# Fitting a minibinder to a four-helix bundle

A surface that mixes hydrocarbon with charge poses a chemical problem: a binder must cover the nonpolar patches without stranding polar groups away from water. The target here, a four-helix bundle protein from Cytophagaceae, offers such a site, with leucine, methionine and aromatic side chains lying among polar and charged ones.

Target sequence: MKKKERKVEDLLVWQQAISVTNAIYLHFNSLQDFGFRNQIQRAAVSVSNNIAEGFYRKSDREFKRFLTIALGSMGELKSMLILAVHLKYISGTLQSILTDQLNQIGKMINSLINYLGREIERSK

Starting 66-residue minibinder: MSEERRRTIERVVERVLRERGIDLEEQVFDVVAAADDEPGFREVLFIDEEEFERIVRRVAERLLRE

Structure prediction before any mutation:
Amino acid sequence: MKKKERKVEDLLVWQQAISVTNAIYLHFNSLQDFGFRNQIQRAAVSVSNNIAEGFYRKSDREFKRFLTIALGSMGELKSMLILAVHLKYISGTLQSILTDQLNQIGKMINSLINYLGREIERSK
Amino acid sequence: MSEERRRTIERVVERVLRERGIDLEEQVFDVVAAADDEPGFREVLFIDEEEFERIVRRVAERLLRE
């Protein structure tokens, strides 16, 4: 039954988080600054992992909490992308493209948080 | 995806595009953000990215021909 088979991979915002994570791995995988590479790649994975963990919690309140944590990881990513340009690890063009993708994901996460907030109030 | 679900998503997209105006340069996922208070928003959350882009473009093109 399709209603009972919703999976996190069906969630649009999760798909977008995976897409930006793939881009982070593509562009940083050969970076010889292993500390920077490991940290930015971990921050990227943390976005999708927190979406997924919240999705599989049994409450909308917990989902909102994990979505808020995902927003923090996105802030870390944006900061590291700016730093990557200053360190000459990536171009300003690439930083702009990835930041735009992160901004779109952030808008979707905020919309989902707002939706869940209304669902929580409706169920009280 | 079921026909009922497709019609729901198309309705949400159409309503957003009519309210905000049709801007073909607008990023497709800004339509998602604009829809968060519309009936049927839940269905938009669970669509494949490429299918959603196709729906938005189809609805936008149809509205431009009106």

All structures and binding effects described here are computed, and none has been measured. Each step alters the template, meaning the best design so far, and is judged against it.

## Step 1: E43F

E43F is predicted to be unfavorable for binding. In the template, Glu43 of binder helix 3 forms a salt bridge with Arg6 in a target loop. Phenylalanine cannot supply that negative charge, which may explain the loss, although the variant cannot be placed reliably on the target.

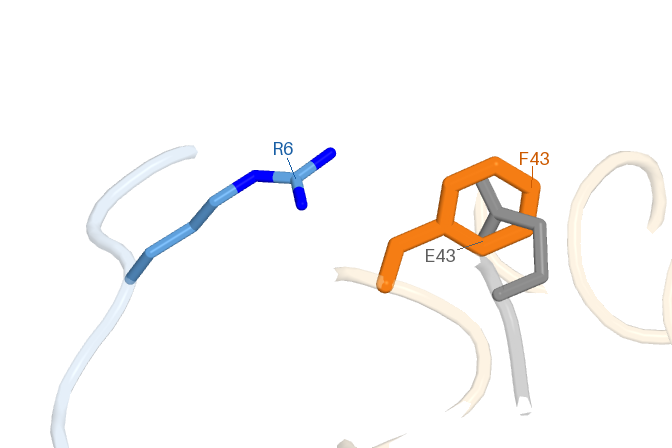
E43F beside target Arg6, with the old side chain gray, the new one orange and target residues blue. In every panel, a dashed line is a polar contact in that particular model; the discussion ignores those that don't recur across predictions.

## Step 2: A33L

A33L makes predicted binding much weaker. Ala33, in binder helix 2, only grazes target Lys107 and Ser111. The variant has no dependable modelled pose, but one plausible reading is that the space beside this target helix admits a methyl group and little more.

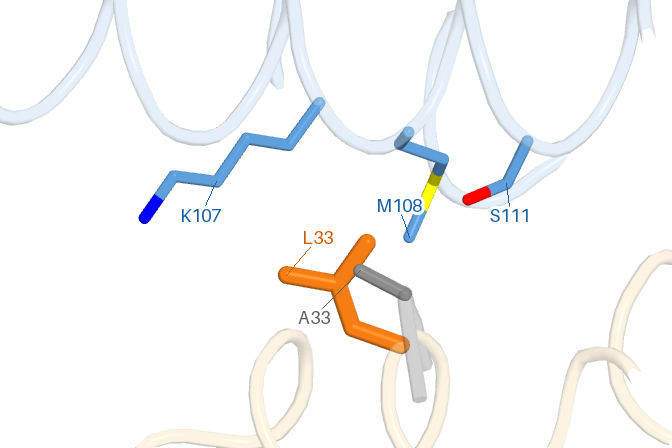
A33L with target Lys107, Met108 and Ser111.

## Step 3: F46M

The computed affinity conferred by F46M trails that of the template. From a binder loop, Phe46 lies against target Arg6, Asp10, Leu11 and Phe55. Methionine stays nonpolar but exchanges a flat ring for a flexible chain, which probably fills this patch less well. Its own contacts are uncertain.

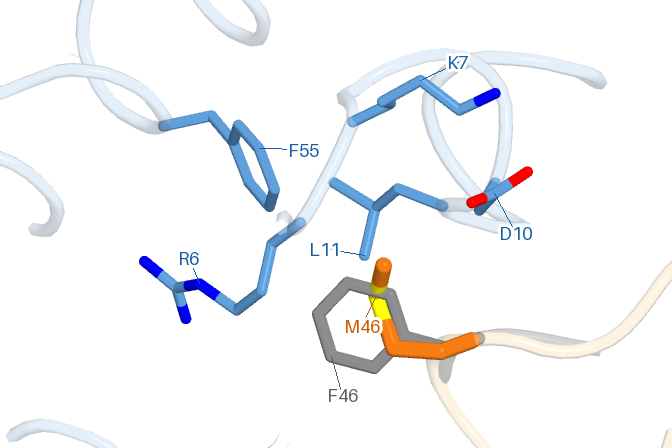
F46M among target Arg6, Lys7, Asp10, Leu11 and Phe55.

## Step 4: Q27F

When Q27F is introduced, the modelled complex is weaker. The binder loop residue Gln27 rests against target Gln104 and hydrogen-bonds to it. A phenyl ring cannot replace that amide pairing, a possible cause of the decline, though no trustworthy pose is available to confirm it.

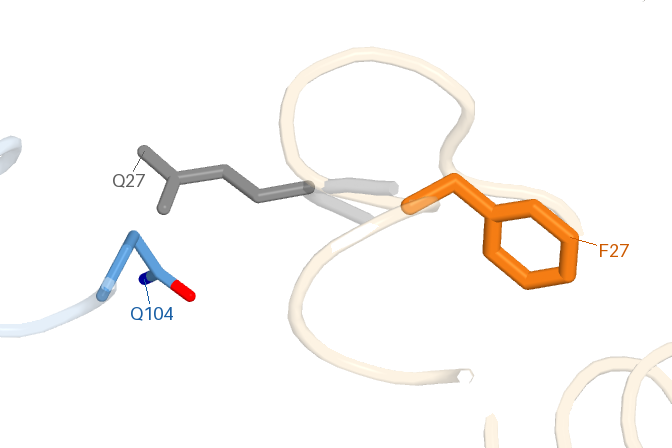
Q27F beside target Gln104.

## Step 5: F46D

The F46D mutant looks like a large setback in the prediction. Its binding geometry is unresolved, but aspartate removes the ring that covers target Leu11 and Phe55 and would bring negative charge near target Asp10. Together with the milder loss from methionine, this suggests that binder position 46 needs nonpolar bulk, preferably aromatic.

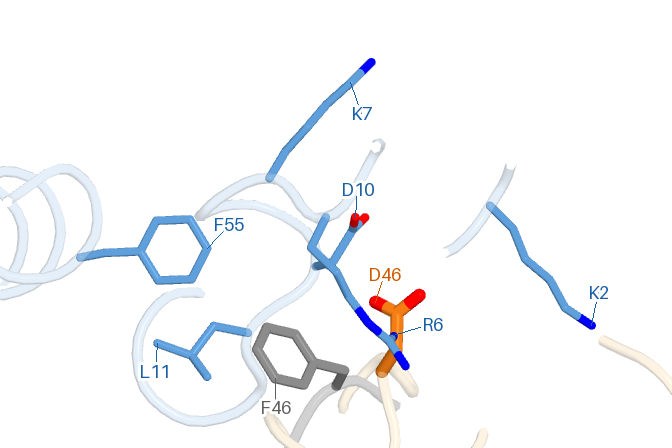
F46D laid onto the earlier design's pose, with target Lys2, Arg6, Lys7, Asp10, Leu11 and Phe55.

## Step 6: L45E

L45E is predicted to be strongly unfavorable. Leu45, in binder helix 3, makes a backbone-to-backbone hydrogen bond with target Leu12 and nestles against target Leu112 and Tyr115. No reliable arrangement emerges for glutamate, which would presumably pay heavily to shed water in such nonpolar surroundings.

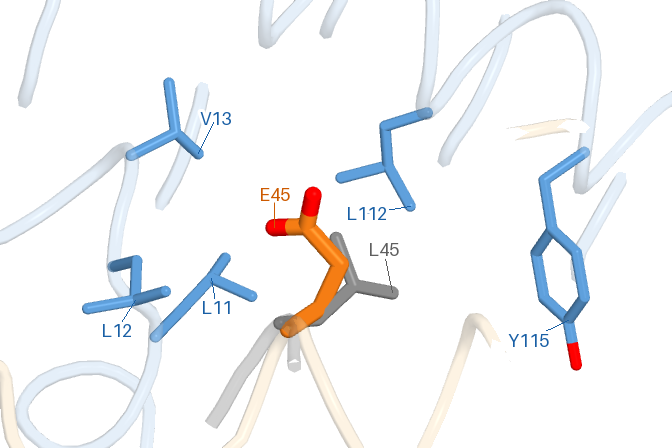
L45E with target Leu11, Leu12, Val13, Leu112 and Tyr115.

## Step 7: I47Y

I47Y makes binding weaker in the model. The binder loop residue Ile47 makes only glancing contact with target Asp10, Leu12 and Gln15. The variant's placement is uncertain, and these light contacts do not explain the loss. The template remains the starting design.

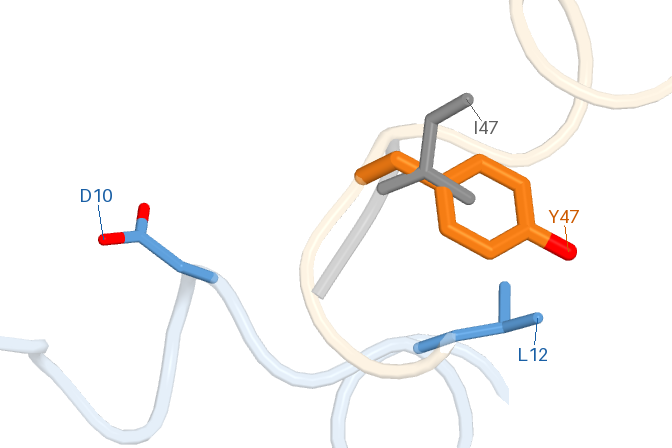
I47Y near target Asp10 and Leu12.

## Step 8: V32F

The predicted affinity conferred by V32F far exceeds that of the template. Val32, in binder helix 2, contacts target Met108, whereas Phe32 reaches Leu12 and Ser111 as well. Nearby, binder Phe29 trades its contact with target Leu12 for one with Gln104.

The ring spans two nonpolar target residues that are distant in sequence, and probably covers surface that valine is too short to reach. V32F is carried forward.

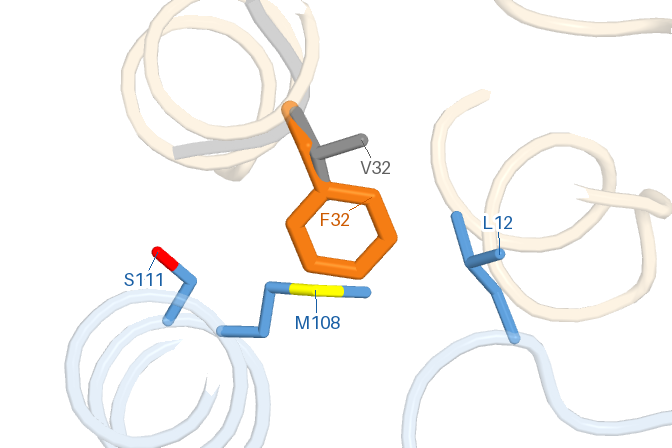
V32F with target Leu12, Met108 and Ser111.

## Step 9: E43I

When E43I is introduced, the predicted complex is much weaker, and its geometry is unsettled. Like phenylalanine earlier, isoleucine cannot maintain the salt bridge from binder Glu43 to target Arg6. Both results suggest that this helical position suits an acid better than a hydrophobe.

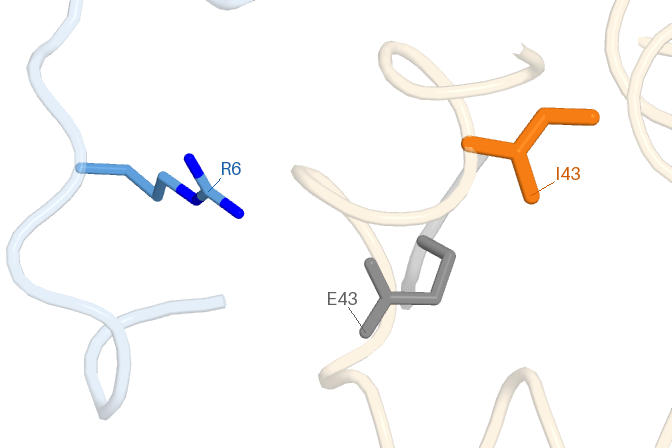
E43I beside target Arg6.

## Step 10: D30W

The D30W mutant looks like an improvement in the calculation. Asp30, in binder helix 2, forms a salt bridge with target Lys107, while Trp30 gives this up and merely brushes target Gln104. Those contacts alone do not explain the gain.

Other binder residues shift, however. Phe29 returns from target Gln104 to Leu12, Ala33 settles against target Lys107, and Ile47 gains a backbone-to-backbone hydrogen bond with target Asp10, while Phe32 leaves target Ser111. The benefit may lie in this reseating. D30W joins the template.

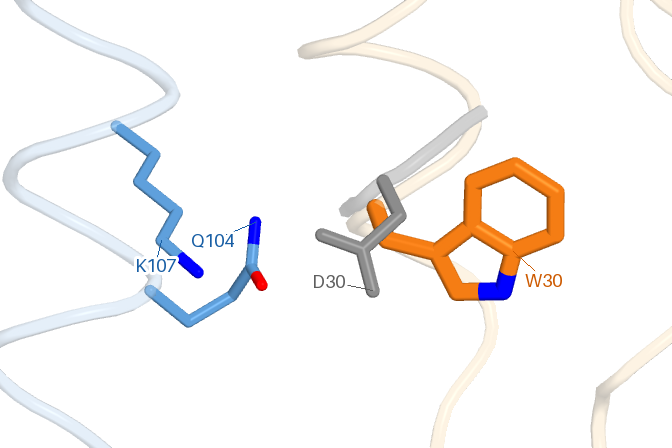
D30W with target Gln104 and Lys107.

## Step 11: F29Q/R42K

F29Q/R42K is computed to be unfavorable. Phe29, in binder helix 2, lies against target Leu12, Gln16 and Met108. Gln29 loses Leu12, although it hydrogen-bonds to Gln16 and touches Gln104 and Met108. In binder helix 3, Lys42 still rests on target Tyr115 but lacks the hydrogen bond made by Arg42. Binder Gln27 also loses its hydrogen bond to target Gln104.

Reduced nonpolar coverage and lost hydrogen bonds are both plausible causes, and the two changes cannot be judged separately.

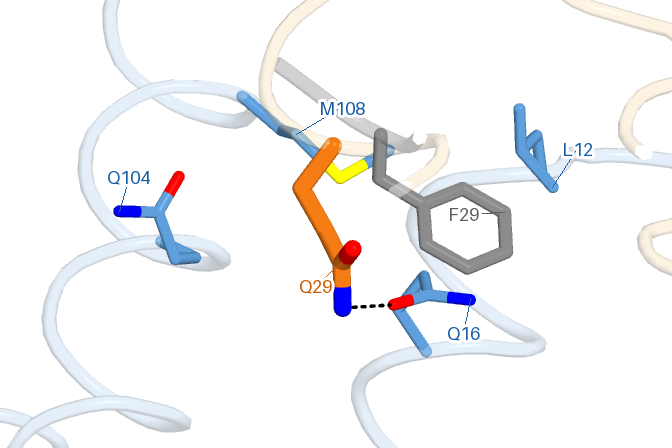
F29Q with target Leu12, Gln16, Gln104 and Met108.

## Step 12: D36E/V44M

D36E/V44M makes predicted binding stronger. Asp36, in binder helix 2, hydrogen-bonds to target Ser111 and forms both a salt bridge and a backbone hydrogen bond with target Arg118. Glu36, one methylene longer, keeps both hydrogen bonds and adds another to target Asn114, while binder Asp37 takes over the salt bridge. Binder Glu49 also gains contact with target Gln15.

In binder helix 3, Met44 only skims target Leu12, as Val44 does. The wider polar network is an appealing explanation, but neither change is tested alone. Both are retained.

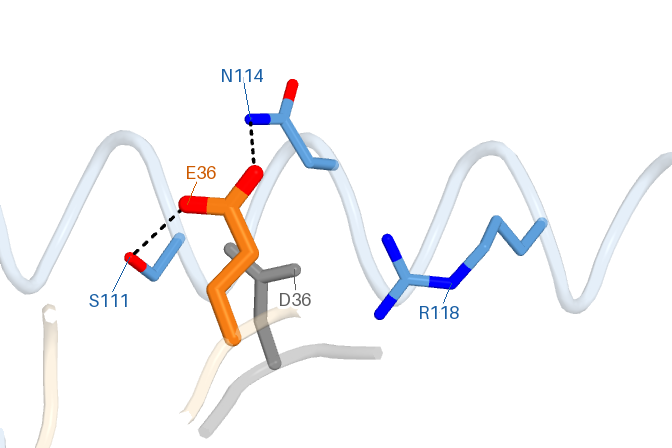
D36E with target Ser111, Asn114 and Arg118.

## Step 13: F32E

The modelled affinity conferred by F32E falls far below that of the template. Binder Phe32 by now contacts target Leu12, Val13 and Met108. Glu32 still reaches Leu12 and Met108 but loses Val13. Placing a carboxylate against these nonpolar side chains probably costs more than the missing contact does.

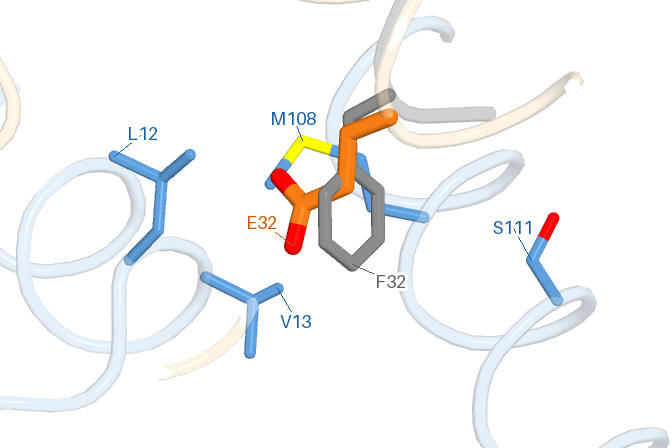
F32E with target Leu12, Val13, Met108 and Ser111.

## Step 14: L45A

When L45A is introduced, the computed complex is much weaker. Binder Ala45 preserves the backbone hydrogen bond to target Leu12 but reaches neither Leu112 nor Tyr115. Binder Phe41 picks up contact with target Leu112, and binder Glu36 and Glu43 gain salt bridges to target Arg118 and Arg6, yet these do not compensate.

Since alanine and glutamate both fare badly, the nonpolar bulk of leucine appears to be what this position supplies.

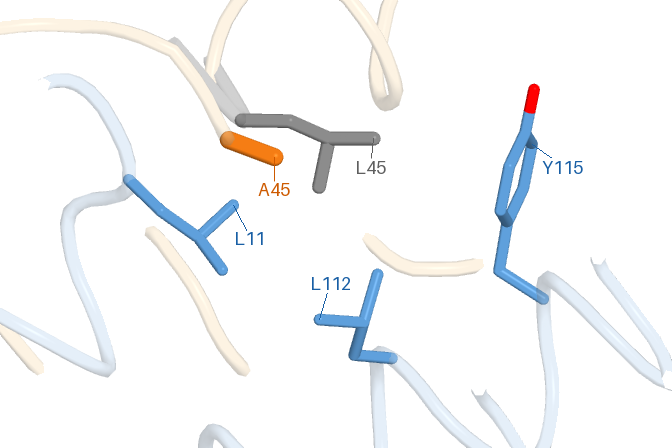
L45A with target Leu11, Leu112 and Tyr115.

## Step 15: F32A/R42E

The F32A/R42E mutant looks like a setback in the model. Binder Ala32 keeps target Met108 but loses Leu12 and Val13, and binder Phe29 also comes away from Met108. Binder Glu42 rests on target Tyr115, as Arg42 does, and adds a hydrogen bond that the current template lacks. Losing the ring fits the other results at position 32, although the effect of R42E is not isolated.

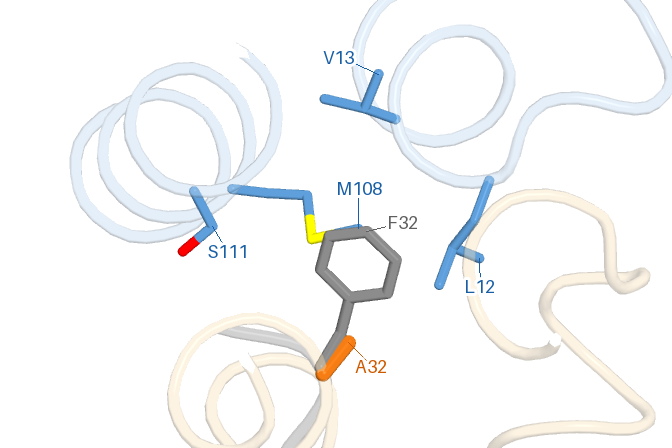
F32A with target Leu12, Val13, Met108 and Ser111.

## Step 16: F29N

F29N is predicted to be strongly unfavorable. Binder Asn29 hydrogen-bonds to target Gln16 and still touches Met108, but no longer covers Leu12 as Phe29 does. Binder Glu49 also loses its packing against target Gln15. As with glutamine here, a new hydrogen bond seems a poor exchange for an aromatic ring against nonpolar surface.

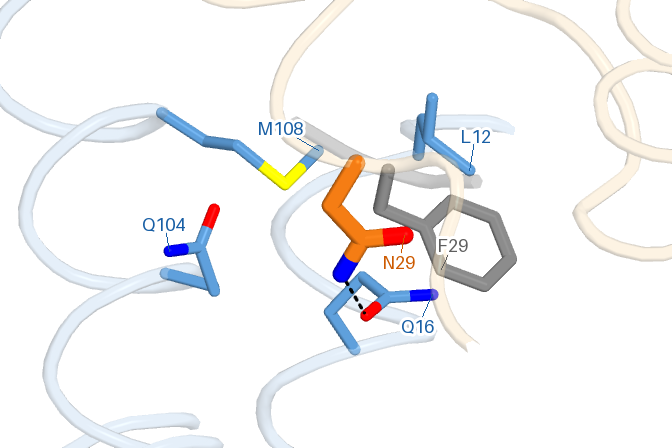
F29N with target Leu12, Gln16, Gln104 and Met108.

## What the target asks of a binder

The best design is the template from step 12, carrying D30W/V32F/D36E/V44M. It has a confidently modelled interface and is predicted to bind far better than the starting design.

Final sequence: MSEERRRTIERVVERVLRERGIDLEEQVFWVFAAAEDEPGFREMLFIDEEEFERIVRRVAERLLRE

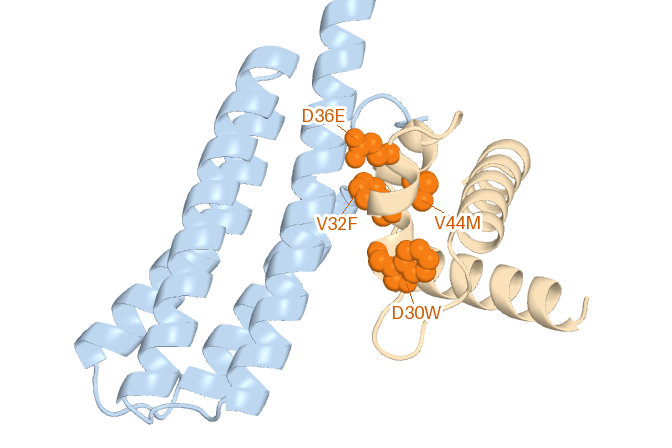
The final complex, with the target pale blue, the binder pale orange and side chains that differ from the start shown as orange spheres.

The predictions favor an interface carried by large nonpolar side chains. Binder Phe29 and Phe32 cover target Leu12 and Met108, binder Leu45 meets target Leu112 and Tyr115, and binder Phe46 lies against target Leu11 and Phe55. Every variant that shortens these residues, removes their rings or makes them polar fares worse.

Around this core, the predictions favor polar partners for polar groups: binder Gln27 beside target Gln104, and binder Glu36 and Asp37 facing target Ser111, Asn114 and Arg118. Glutamate is also preferred to the hydrophobes tried at binder position 43, though its salt bridge is absent from the final model. Not every charge pair is needed, since tryptophan is favored over aspartate at binder position 30.

The changes to avoid are charge within the nonpolar core and added bulk where a light contact is mistaken for free space, as the results for leucine at binder position 33 and tyrosine at 47 suggest.